Target, a phosphoribosyltransferase-like protein from Pseudomonas: GQNNIILVDDFIGSGQTVLGRIKTIKAQFDGSNITDYTIRVKALSSTQAGLDNLIASGVHVTAQKIIKKGIDDFYDAPTAAEHRARMLAIESLLSPRYISGGEEREMPSLGYNGAQAVYCRENANTPNSVFPVFWWPFKADGAERKVVLVRAMGDA

Starting design, a 67-residue minibinder: MRRFLSYEEILKEFFPGFSREEFYRFFGIDLDSDDRYYIMFRFGDYFVALEIDSDGEPRVKKVPLRR

Computed backbone of the complex, before any changes:
């Protein structure tokens, strides 16, 4: 019989984490001399861009729900541009960078890769695809700020 | 945080309210075949895998993530 590997994830942003996980799974199975296997990905939610990226990379993937861009997918182009400009003005009050583990991490303007995600799930880490206004913990002056969504910053 | 999750904890976390039959149907598990199924969930630095053979009993395995 065939070995059917089904990778489950709650949220796909860019798809890069999923690609890395597939590489790890392949290494484990190939290292155990198991070569008759397939890999599929089933997500609870995904951005359209992340889903498209995985499909273009040859990944068999489905998602139960597509998370739309919170600005661009809800407004016409001139209005979306105004709302993006307003969001960018708000982001200017946040620190542009945060150093963790000796690595500098840039605040992901409008969400990682511009994903403009509005997403949360109880007891789940906040994806960096979400608008940073909801989860980025530092103000431009370096002071901490109260956040509505939690992401483990610098967690190993 | 790192912990092992039981089959029941995985259902509560990802598929609240699903029976075992509904869970298997969702993943297309065919117990009449001799295929083996690994349903993998990411938890921090590792995967927790549910291994399901033709006997239909899920077995929990921990799969380390690569650095």
């Amino acid at each position: 019989g065939q070995n059917n590997i089904i990778l489950v994830d709650d949220f796909i942003g860019s798809g890069q984490t999923v690609l890395g996980r597939i590489k790890t799974i392949k290494a484990q199975f190939d290292g155990s001399n198991i070569t008759d296997y397939t890999i599929r990905v089933k997500a609870l939610s995904s951005t359209q861009a992340g889903l498209d990226n995985l499909i273009a990379s040859g990944v068999h993937v489905t998602a139960q729900k597509i998370i739309k861009k919170g600005i661009d997918d809800f407004y016409d182009a001139p209005t979306a541009a105004e709302h993006r400009a307003r969001m960018l003005a708000i982001e200017s009050l946040l620190s542009p960078r945060y150093i963790s583990g000796g690595e500098e991490r840039e605040m992901p303007s409008l969400g990682y890769n511009g994903a403009q995600a509005v997403y949360c799930r109880e007891n789940a880490n906040t994806p960096n695809s979400v608008f940073p206004v909801f989860w980025w913990p530092f103000k431009a002056d370096g002071a901490e700020r109260k956040v509505v969504l939690v992401r483990a910053m610098g967690d190993a | 945080m790192r912990r092992f999750l039981s089959y029941e904890e995985i259902l509560k976390e990802f598929f609240p309210g699903f029976s075992r039959e509904e869970f298997y149907r969702f993943f297309g598990i065919d117990l009449d075949s001799d295929d083996r199924y690994y349903i993998m969930f990411r938890f921090g630095d590792y995967f927790v895998a549910l291994e399901i053979d033709s006997d239909g009993e899920p077995r929990v395995k921990k799969v380390p993530l690569r650095r």

The site centers on a target strand running from N3 to V8, which pairs with the binder's first strand through backbone hydrogen bonds. On one side, target I5 and L7 join R21, I25 and F29 of a helix. On the other, target I6, V8 and K42 meet the binder's second helix.

All structures and binding outcomes here are computed, not measured. Each mutant is built on the best design so far and compared with it.

## Mutant 1: I39F, P58I

Q: Binder I39, in the first strand, rests on target I6, while loop residue P58 has no steady contact. Do I39F and P58I make a better or a worse binder?

A: A far worse one, by prediction. The mutant has no reliable pose. A ring might crowd target I6, or losing proline might disturb the binder's loop.

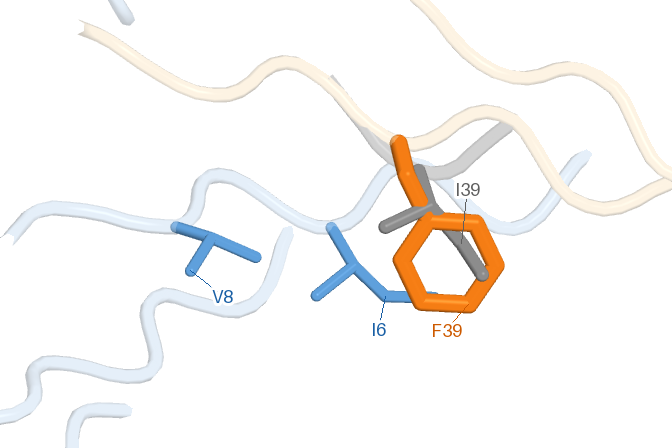
I39F near target I6 and V8, with the old side chain gray, the new one orange and target residues blue. Only one of the repeated predictions is pictured each time, with dashes for its possible hydrogen bonds; the description keeps to bonds found in a majority of the models.

## Mutant 2: I39M, V63H, R66N

Q: Binder I39 touches target I6, V63 in the third strand grazes target Q28, and loop residue R66 grazes target T24. Do I39M, V63H and R66N improve predicted affinity?

A: No, it is predicted to be far poorer. No dependable pose emerges, so contacts cannot explain the drop. The starting design stays.

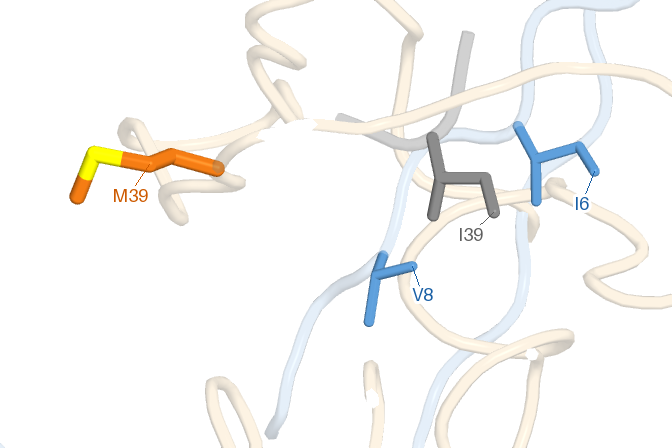
I39M overlaid on the earlier design's pose, near target I6 and V8.

## Mutant 3: I29V, M40L

Q: Binder I29 is a loop residue without steady contacts. M40 pairs its backbone with target I6 and V8 and packs against target I5, L7, I25 and F29. Is the I29V, M40L mutant worth synthesizing for tighter binding?

A: Yes, it is predicted to bind better, and both mutations carry forward. L40 keeps everything except target F29, while V29 makes no steady contact. Leucine, less flexible than methionine, may settle more easily into this hydrophobic patch, though V29 could help indirectly.

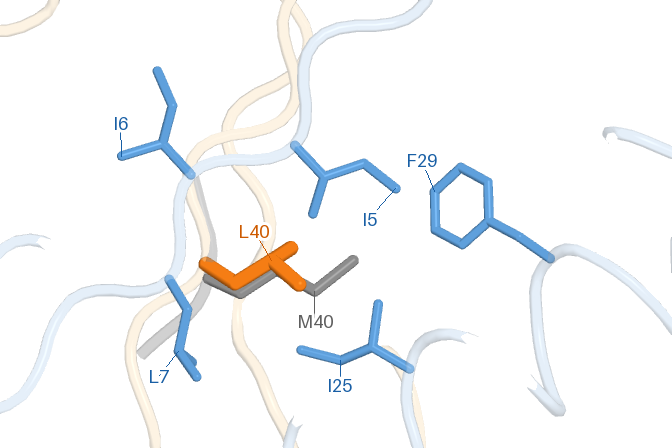
M40L among target I5, I6, L7, I25 and F29.

## Mutant 4: F14H, D34R, L40R

Q: Binder F14, in the first helix, brushes target R121, loop residue D34 hydrogen-bonds to target G1, and L40 packs on target I5, L7 and I25. Are F14H, D34R and L40R predicted to weaken binding?

A: Yes, greatly. H14 gains a hydrogen bond to target R121, but R34 loses the one to G1. R40 leaves target I5 and bonds to the backbone of R21, and the pose shifts. A positive charge in a greasy patch beside a target arginine is a likely culprit.

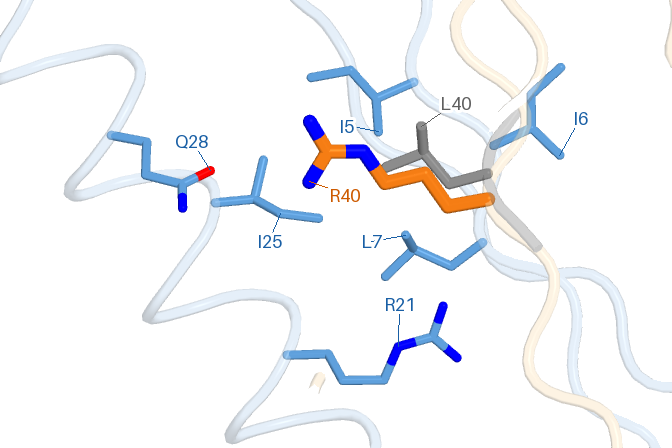
L40R among target I5, L7, R21 and I25.

## Mutant 5: R36L, Y37L, P64K

Q: In the binder's first strand, R36 pairs with the backbone of target Q2 and N4, and Y37 leans on N4. Binder P64 makes a backbone hydrogen bond with target Q28. Do R36L, Y37L and P64K help or hurt?

A: They hurt predicted binding badly, leaving no trustworthy pose. Leucines may suit this polar end of the target strand poorly, but the cause is unresolved.

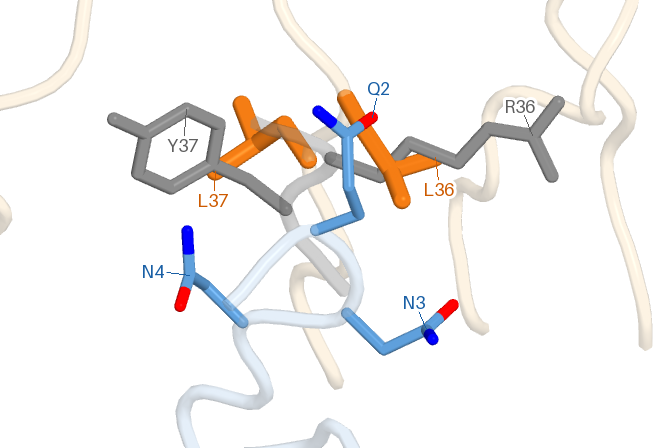
R36L and Y37L beside target Q2, N3 and N4.

## Mutant 6: F27L, G28E, R42P

Q: Binder F27, in the second helix, covers target I6, V8 and K42, and the next residue, G28, has no steady contact. Binder R42, in the first strand, lies against target R21. Do F27L, G28E and R42P give better affinity?

A: Yes, predicted affinity improves, and all three carry forward. L27 keeps target I6 and K42. E28 adds a salt bridge to target K42 and a backbone hydrogen bond with target R40. P42 touches target R21 without repelling it, and binder F15 now reaches target V8 and L44. Better charge matching probably helps, though no mutation can take sole credit.

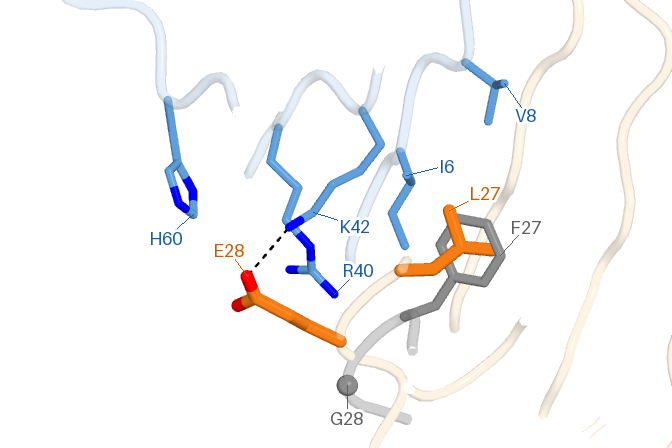
F27L and G28E near target I6, V8, R40 and K42.

## Mutant 7: V29K, I39M

Q: Binder V29 lightly touches target I6 and R40, and I39 packs on I6. Is the V29K, I39M mutant worth making?

A: No, it is predicted to bind far worse. M39 reaches both target I6 and V8, but K29 has no steady contact, and binder L27 loses target I6, R40 and K42. Either mutation might dislodge the second helix, lysine perhaps through repulsion from the basic target residues.

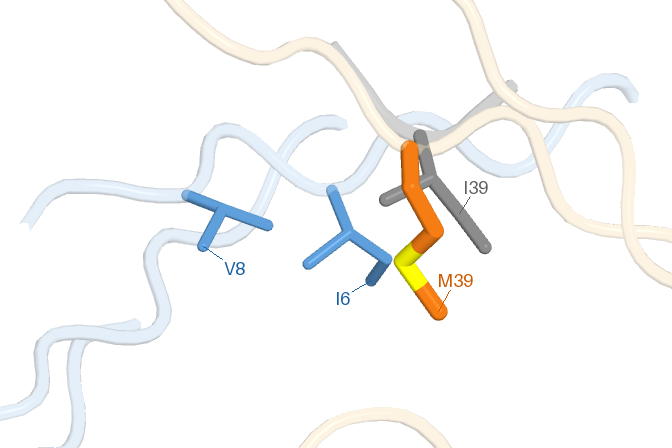
I39M beside target I6 and V8.

## Mutant 8: F14L, F18Y

Q: Binder F14 skims target L44 and R121, and loop residue F18 rests on target Q64. Will the F14L, F18Y mutant bind the target worse?

A: No, predicted binding is about equal, and neither mutation is kept. L14 makes the same light contacts, and Y18 trades packing for a hydrogen bond to target Q64. At the rim, such a bond may merely replace one to water.

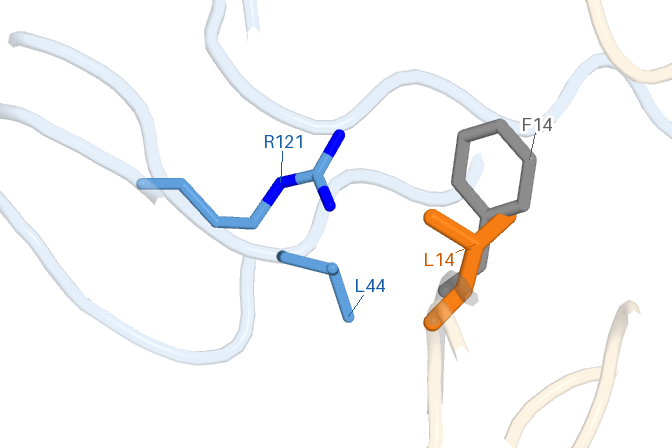
F14L near target L44 and R121.

## Mutant 9: L27V, Y37F, F47K

Q: Binder L27 packs on target I6 and K42, Y37 on target N4, and second-strand F47 on target L7, R21 and I25. Do L27V, Y37F and F47K make a better or a worse binder?

A: A far worse one in the prediction, which finds no convincing pose. Valine may be too short and helix-unfriendly at 27, and lysine would face the like charge of target R21, but these are guesses.

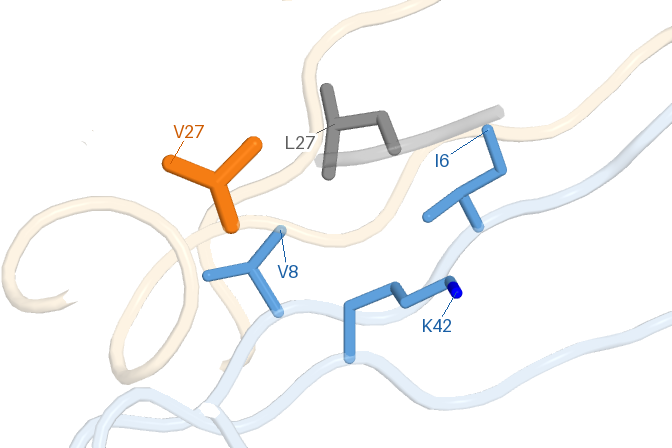
L27V overlaid on the earlier design's pose, near target I6, V8 and K42.

## Mutant 10: E28W, D34Y, I39V

Q: Binder E28 engages target R40 and K42, D34 bonds to target G1, and I39 sits on target I6. Do E28W, D34Y and I39V raise affinity above the best design so far?

A: No, predicted affinity falls sharply. V39 still touches target I6, but W28 and Y34 find no steady partners, and binder D35 lets go of target Q2. Removing acids that served target K42 and G1 probably costs more than the rings return.

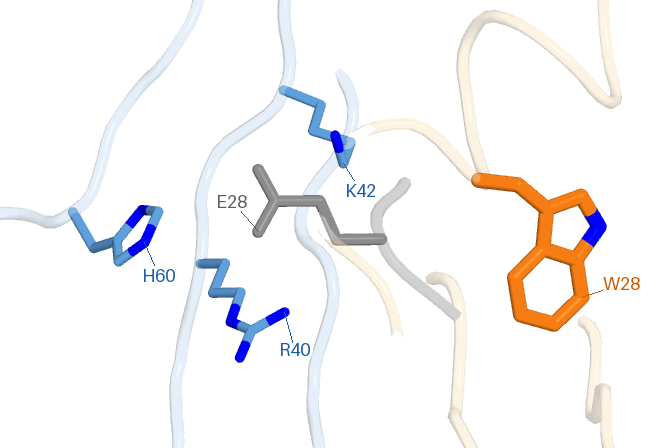
E28W near target R40, K42 and H60.

## Mutant 11: E13R, L27T, R66F

Q: Binder E13, in the first helix, makes a backbone hydrogen bond with target R121, and R66 makes one with target T24. L27 contacts target I6, R40 and K42. Is the E13R, L27T, R66F mutant worth synthesizing?

A: No, it is expected to bind worse. R13 barely reaches target R121, T27 keeps only target I6, and F66 moves to target Q28. Binder E28 also loses its bond to target R40, suggesting that a small polar residue at 27 supports this corner less well.

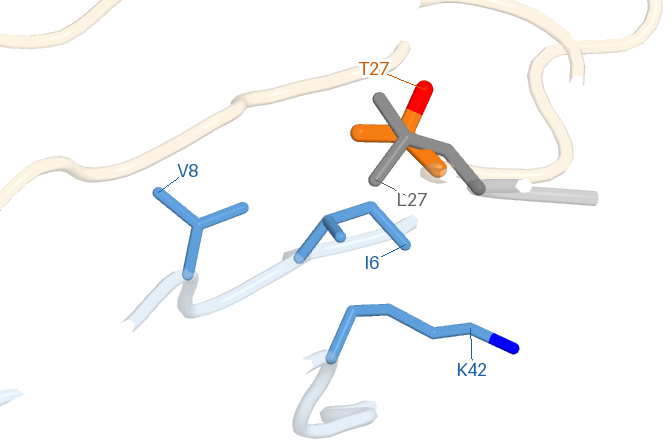
L27T near target I6, V8 and K42.

## Mutant 12: F26L, F41L, F47W

Q: Binder F26, in the second helix, touches target K42 and Q64. First-strand F41 covers target V8, and F47 meets target L7, R21 and I25. Is the F26L, F41L, F47W mutant predicted to bind worse?

A: Yes, worse. L41 keeps target V8, but L26 loses target K42 and W47 loses target I25. Thinner packing on both sides of the paired strands is a plausible cause.

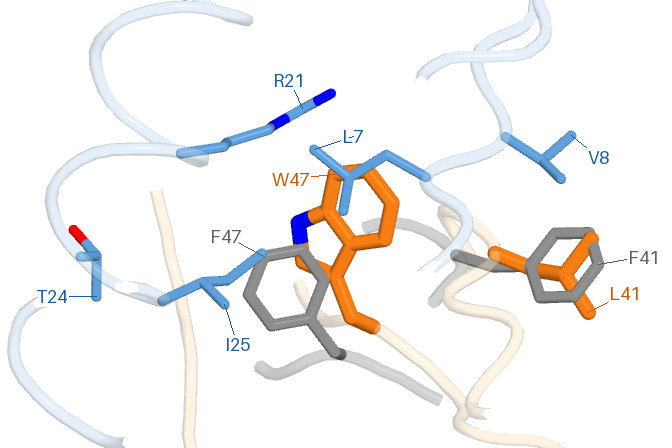
F47W and F41L near target L7, V8, R21 and I25.

## Mutant 13: E28G, P42Q

Q: Binder E28 forms a salt bridge with target K42, and binder P42 packs on target R21. Do E28G and P42Q turn this into a stronger or a weaker binder?

A: A far weaker one, as modelled. The salt bridge disappears, Q42 only brushes its surroundings, and the pose shifts, taking binder Y38 off target F29 and F47 off target I25. Glutamate and proline, or at least one of them, seem to hold the binder in position.

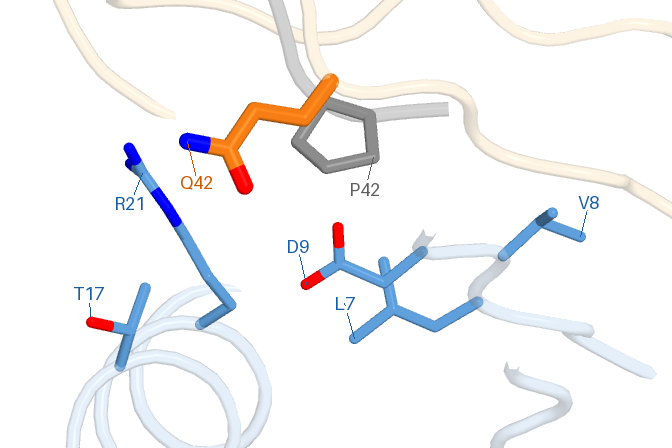
P42Q near target V8, D9, T17 and R21.

## Mutant 14: Y38F, F47E

Q: Binder Y38 pairs with the target strand and packs on target N3 and F29. F47 lies on target L7, R21 and I25. Do Y38F and F47E improve affinity?

A: No, predicted affinity is about equal, so neither is kept. F38 retains the pairing and target N3 but loses F29. E47 swaps its packing for a salt bridge to target R21, which may offset the lost hydrophobic contact.

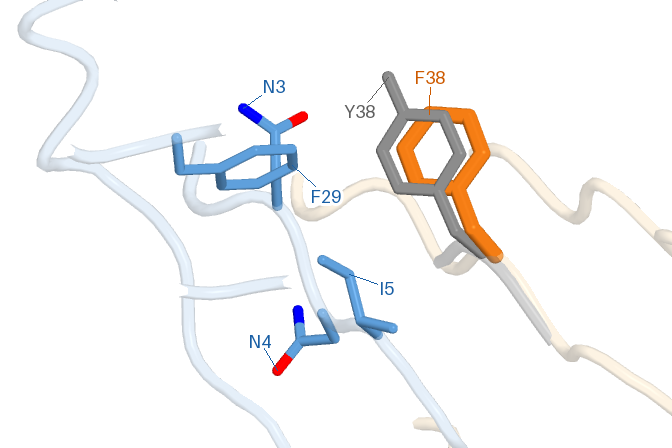
Y38F beside target N3, N4, I5 and F29.

## Mutant 15: L27F, E28D, I39F

Q: Binder L27 and I39 both touch target I6, and L27 and E28 both engage target R40 and K42. Is the L27F, E28D, I39F mutant worth making?

A: No, predicted binding is far worse. Both phenylalanines keep the old contacts, but D28 loses the salt bridge, and binder F26 leaves target K42. Aspartate may be too short despite having the same charge, and the added rings may crowd each other.

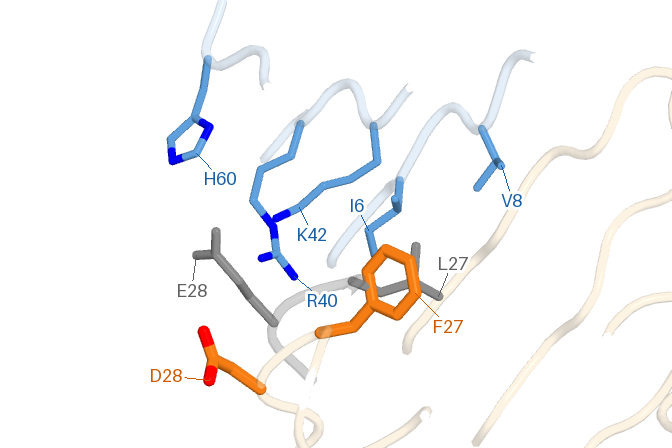
L27F and E28D near target I6, V8, R40 and K42.

## Mutant 16: E13D, L40V, L65F

Q: Binder E13 bonds to target R121, L40 packs on target I5 and I25, and loop residue L65 touches target T24. Will E13D, L40V and L65F weaken binding?

A: No, the prediction is about level, and none carries forward. D13 adds a salt bridge to target R121, V40 trades target I5 for L7, and F65 adds target Q28. Position 40 seems to tolerate a smaller hydrophobic residue, though gains elsewhere could mask a cost.

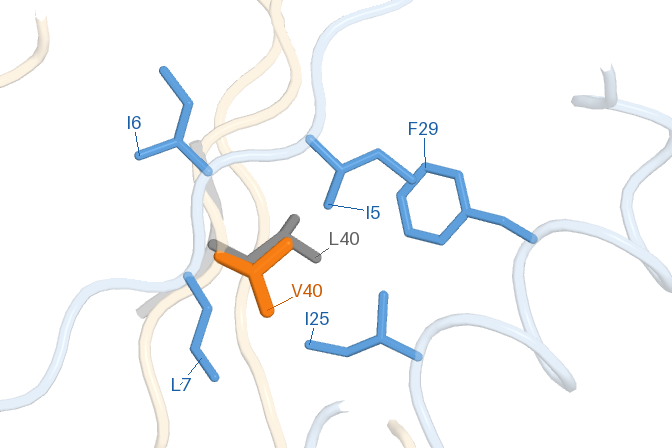
L40V among target I5, L7, I25 and F29.

## Mutant 17: I39V, F41N

Q: Binder I39 and F41 cover target I6 and V8, respectively. Do I39V and F41N make a better or a worse binder?

A: A worse predicted binder. Both new side chains make only glancing contact. Smaller residues, one of them polar, probably leave this hydrophobic face of the target strand poorly covered.

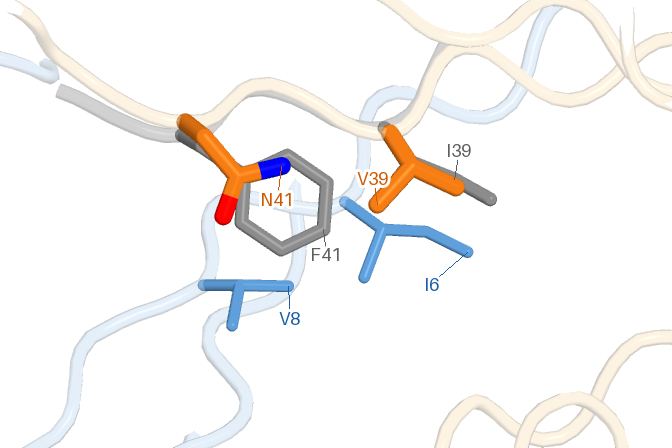
I39V and F41N beside target I6 and V8.

## Mutant 18: L40F, A49L, S54K

Q: Binder L40 packs on target I5 and I25, while A49 in the second strand and S54 in a loop have no steady contacts. Do L40F, A49L and S54K give better affinity?

A: Yes, predicted affinity is better, and all three are kept. F40 preserves the strand pairing and packing and also reaches target F29. The ring probably fills the patch more fully, although L49 and K54, still without steady contacts, could contribute through the binder's fold.

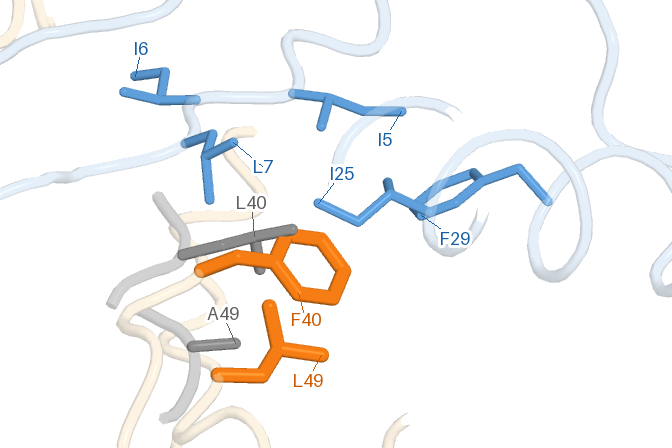
L40F and A49L near target I5, L7, I25 and F29.

## Mutant 19: F15V, F26I

Q: Binder loop residue F15 packs on target V8 and L44, and F26 on target K42, A43 and L44. Is the F15V, F26I mutant worth synthesizing?

A: No, it is predicted to bind worse. V15 has no steady contact, and I26 only grazes target K42 and Q64. The shorter side chains apparently cannot span the gap to target L44.

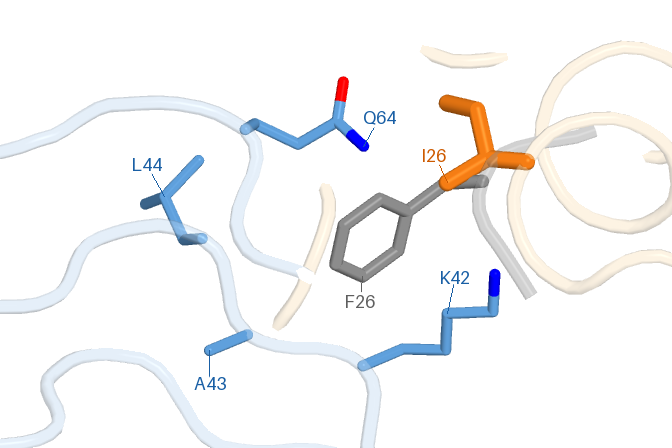
F26I near target K42, A43, L44 and Q64.

## What this target wants

The best design overall is mutant 18, which has a confidently modelled interface and is predicted to bind far better than the start. It carries F27L, G28E, I29V, M40F, R42P, A49L and S54K.

Final design: MRRFLSYEEILKEFFPGFSREEFYRFLEVDLDSDDRYYIFFPFGDYFVLLEIDKDGEPRVKKVPLRR

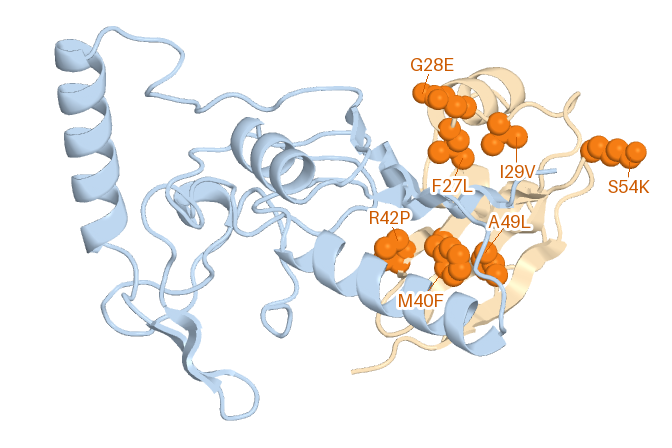
The final complex, with the target pale blue, the binder pale orange and side chains that differ from the start as orange spheres.

The predictions favor a binder strand that pairs with target Q2 through V8 using positions 36, 38 and 40, with hydrophobic cover on both faces. Toward the target helix, they favor an aromatic residue at binder 38 and a hydrophobic one at 40, where phenylalanine reaches target I5, I25 and F29. On the other face, they favor binder I39, F41 and L27 over target I6 and V8, and rings at 15 and 26 against target L44.

Around the basic residues, they favor glutamate at binder 28 to reach target K42, and proline at binder 42 beside target R21. Binder 47 can offer phenylalanine for packing or, apparently, glutamate for a salt bridge.

The predictions disfavor positive charge near target R21, shorter side chains at binder 15, 26 and 27, a small polar residue at 41, and any tested replacement of E28 or I39. Since mutations always came in groups, these preferences are inferences from combined effects.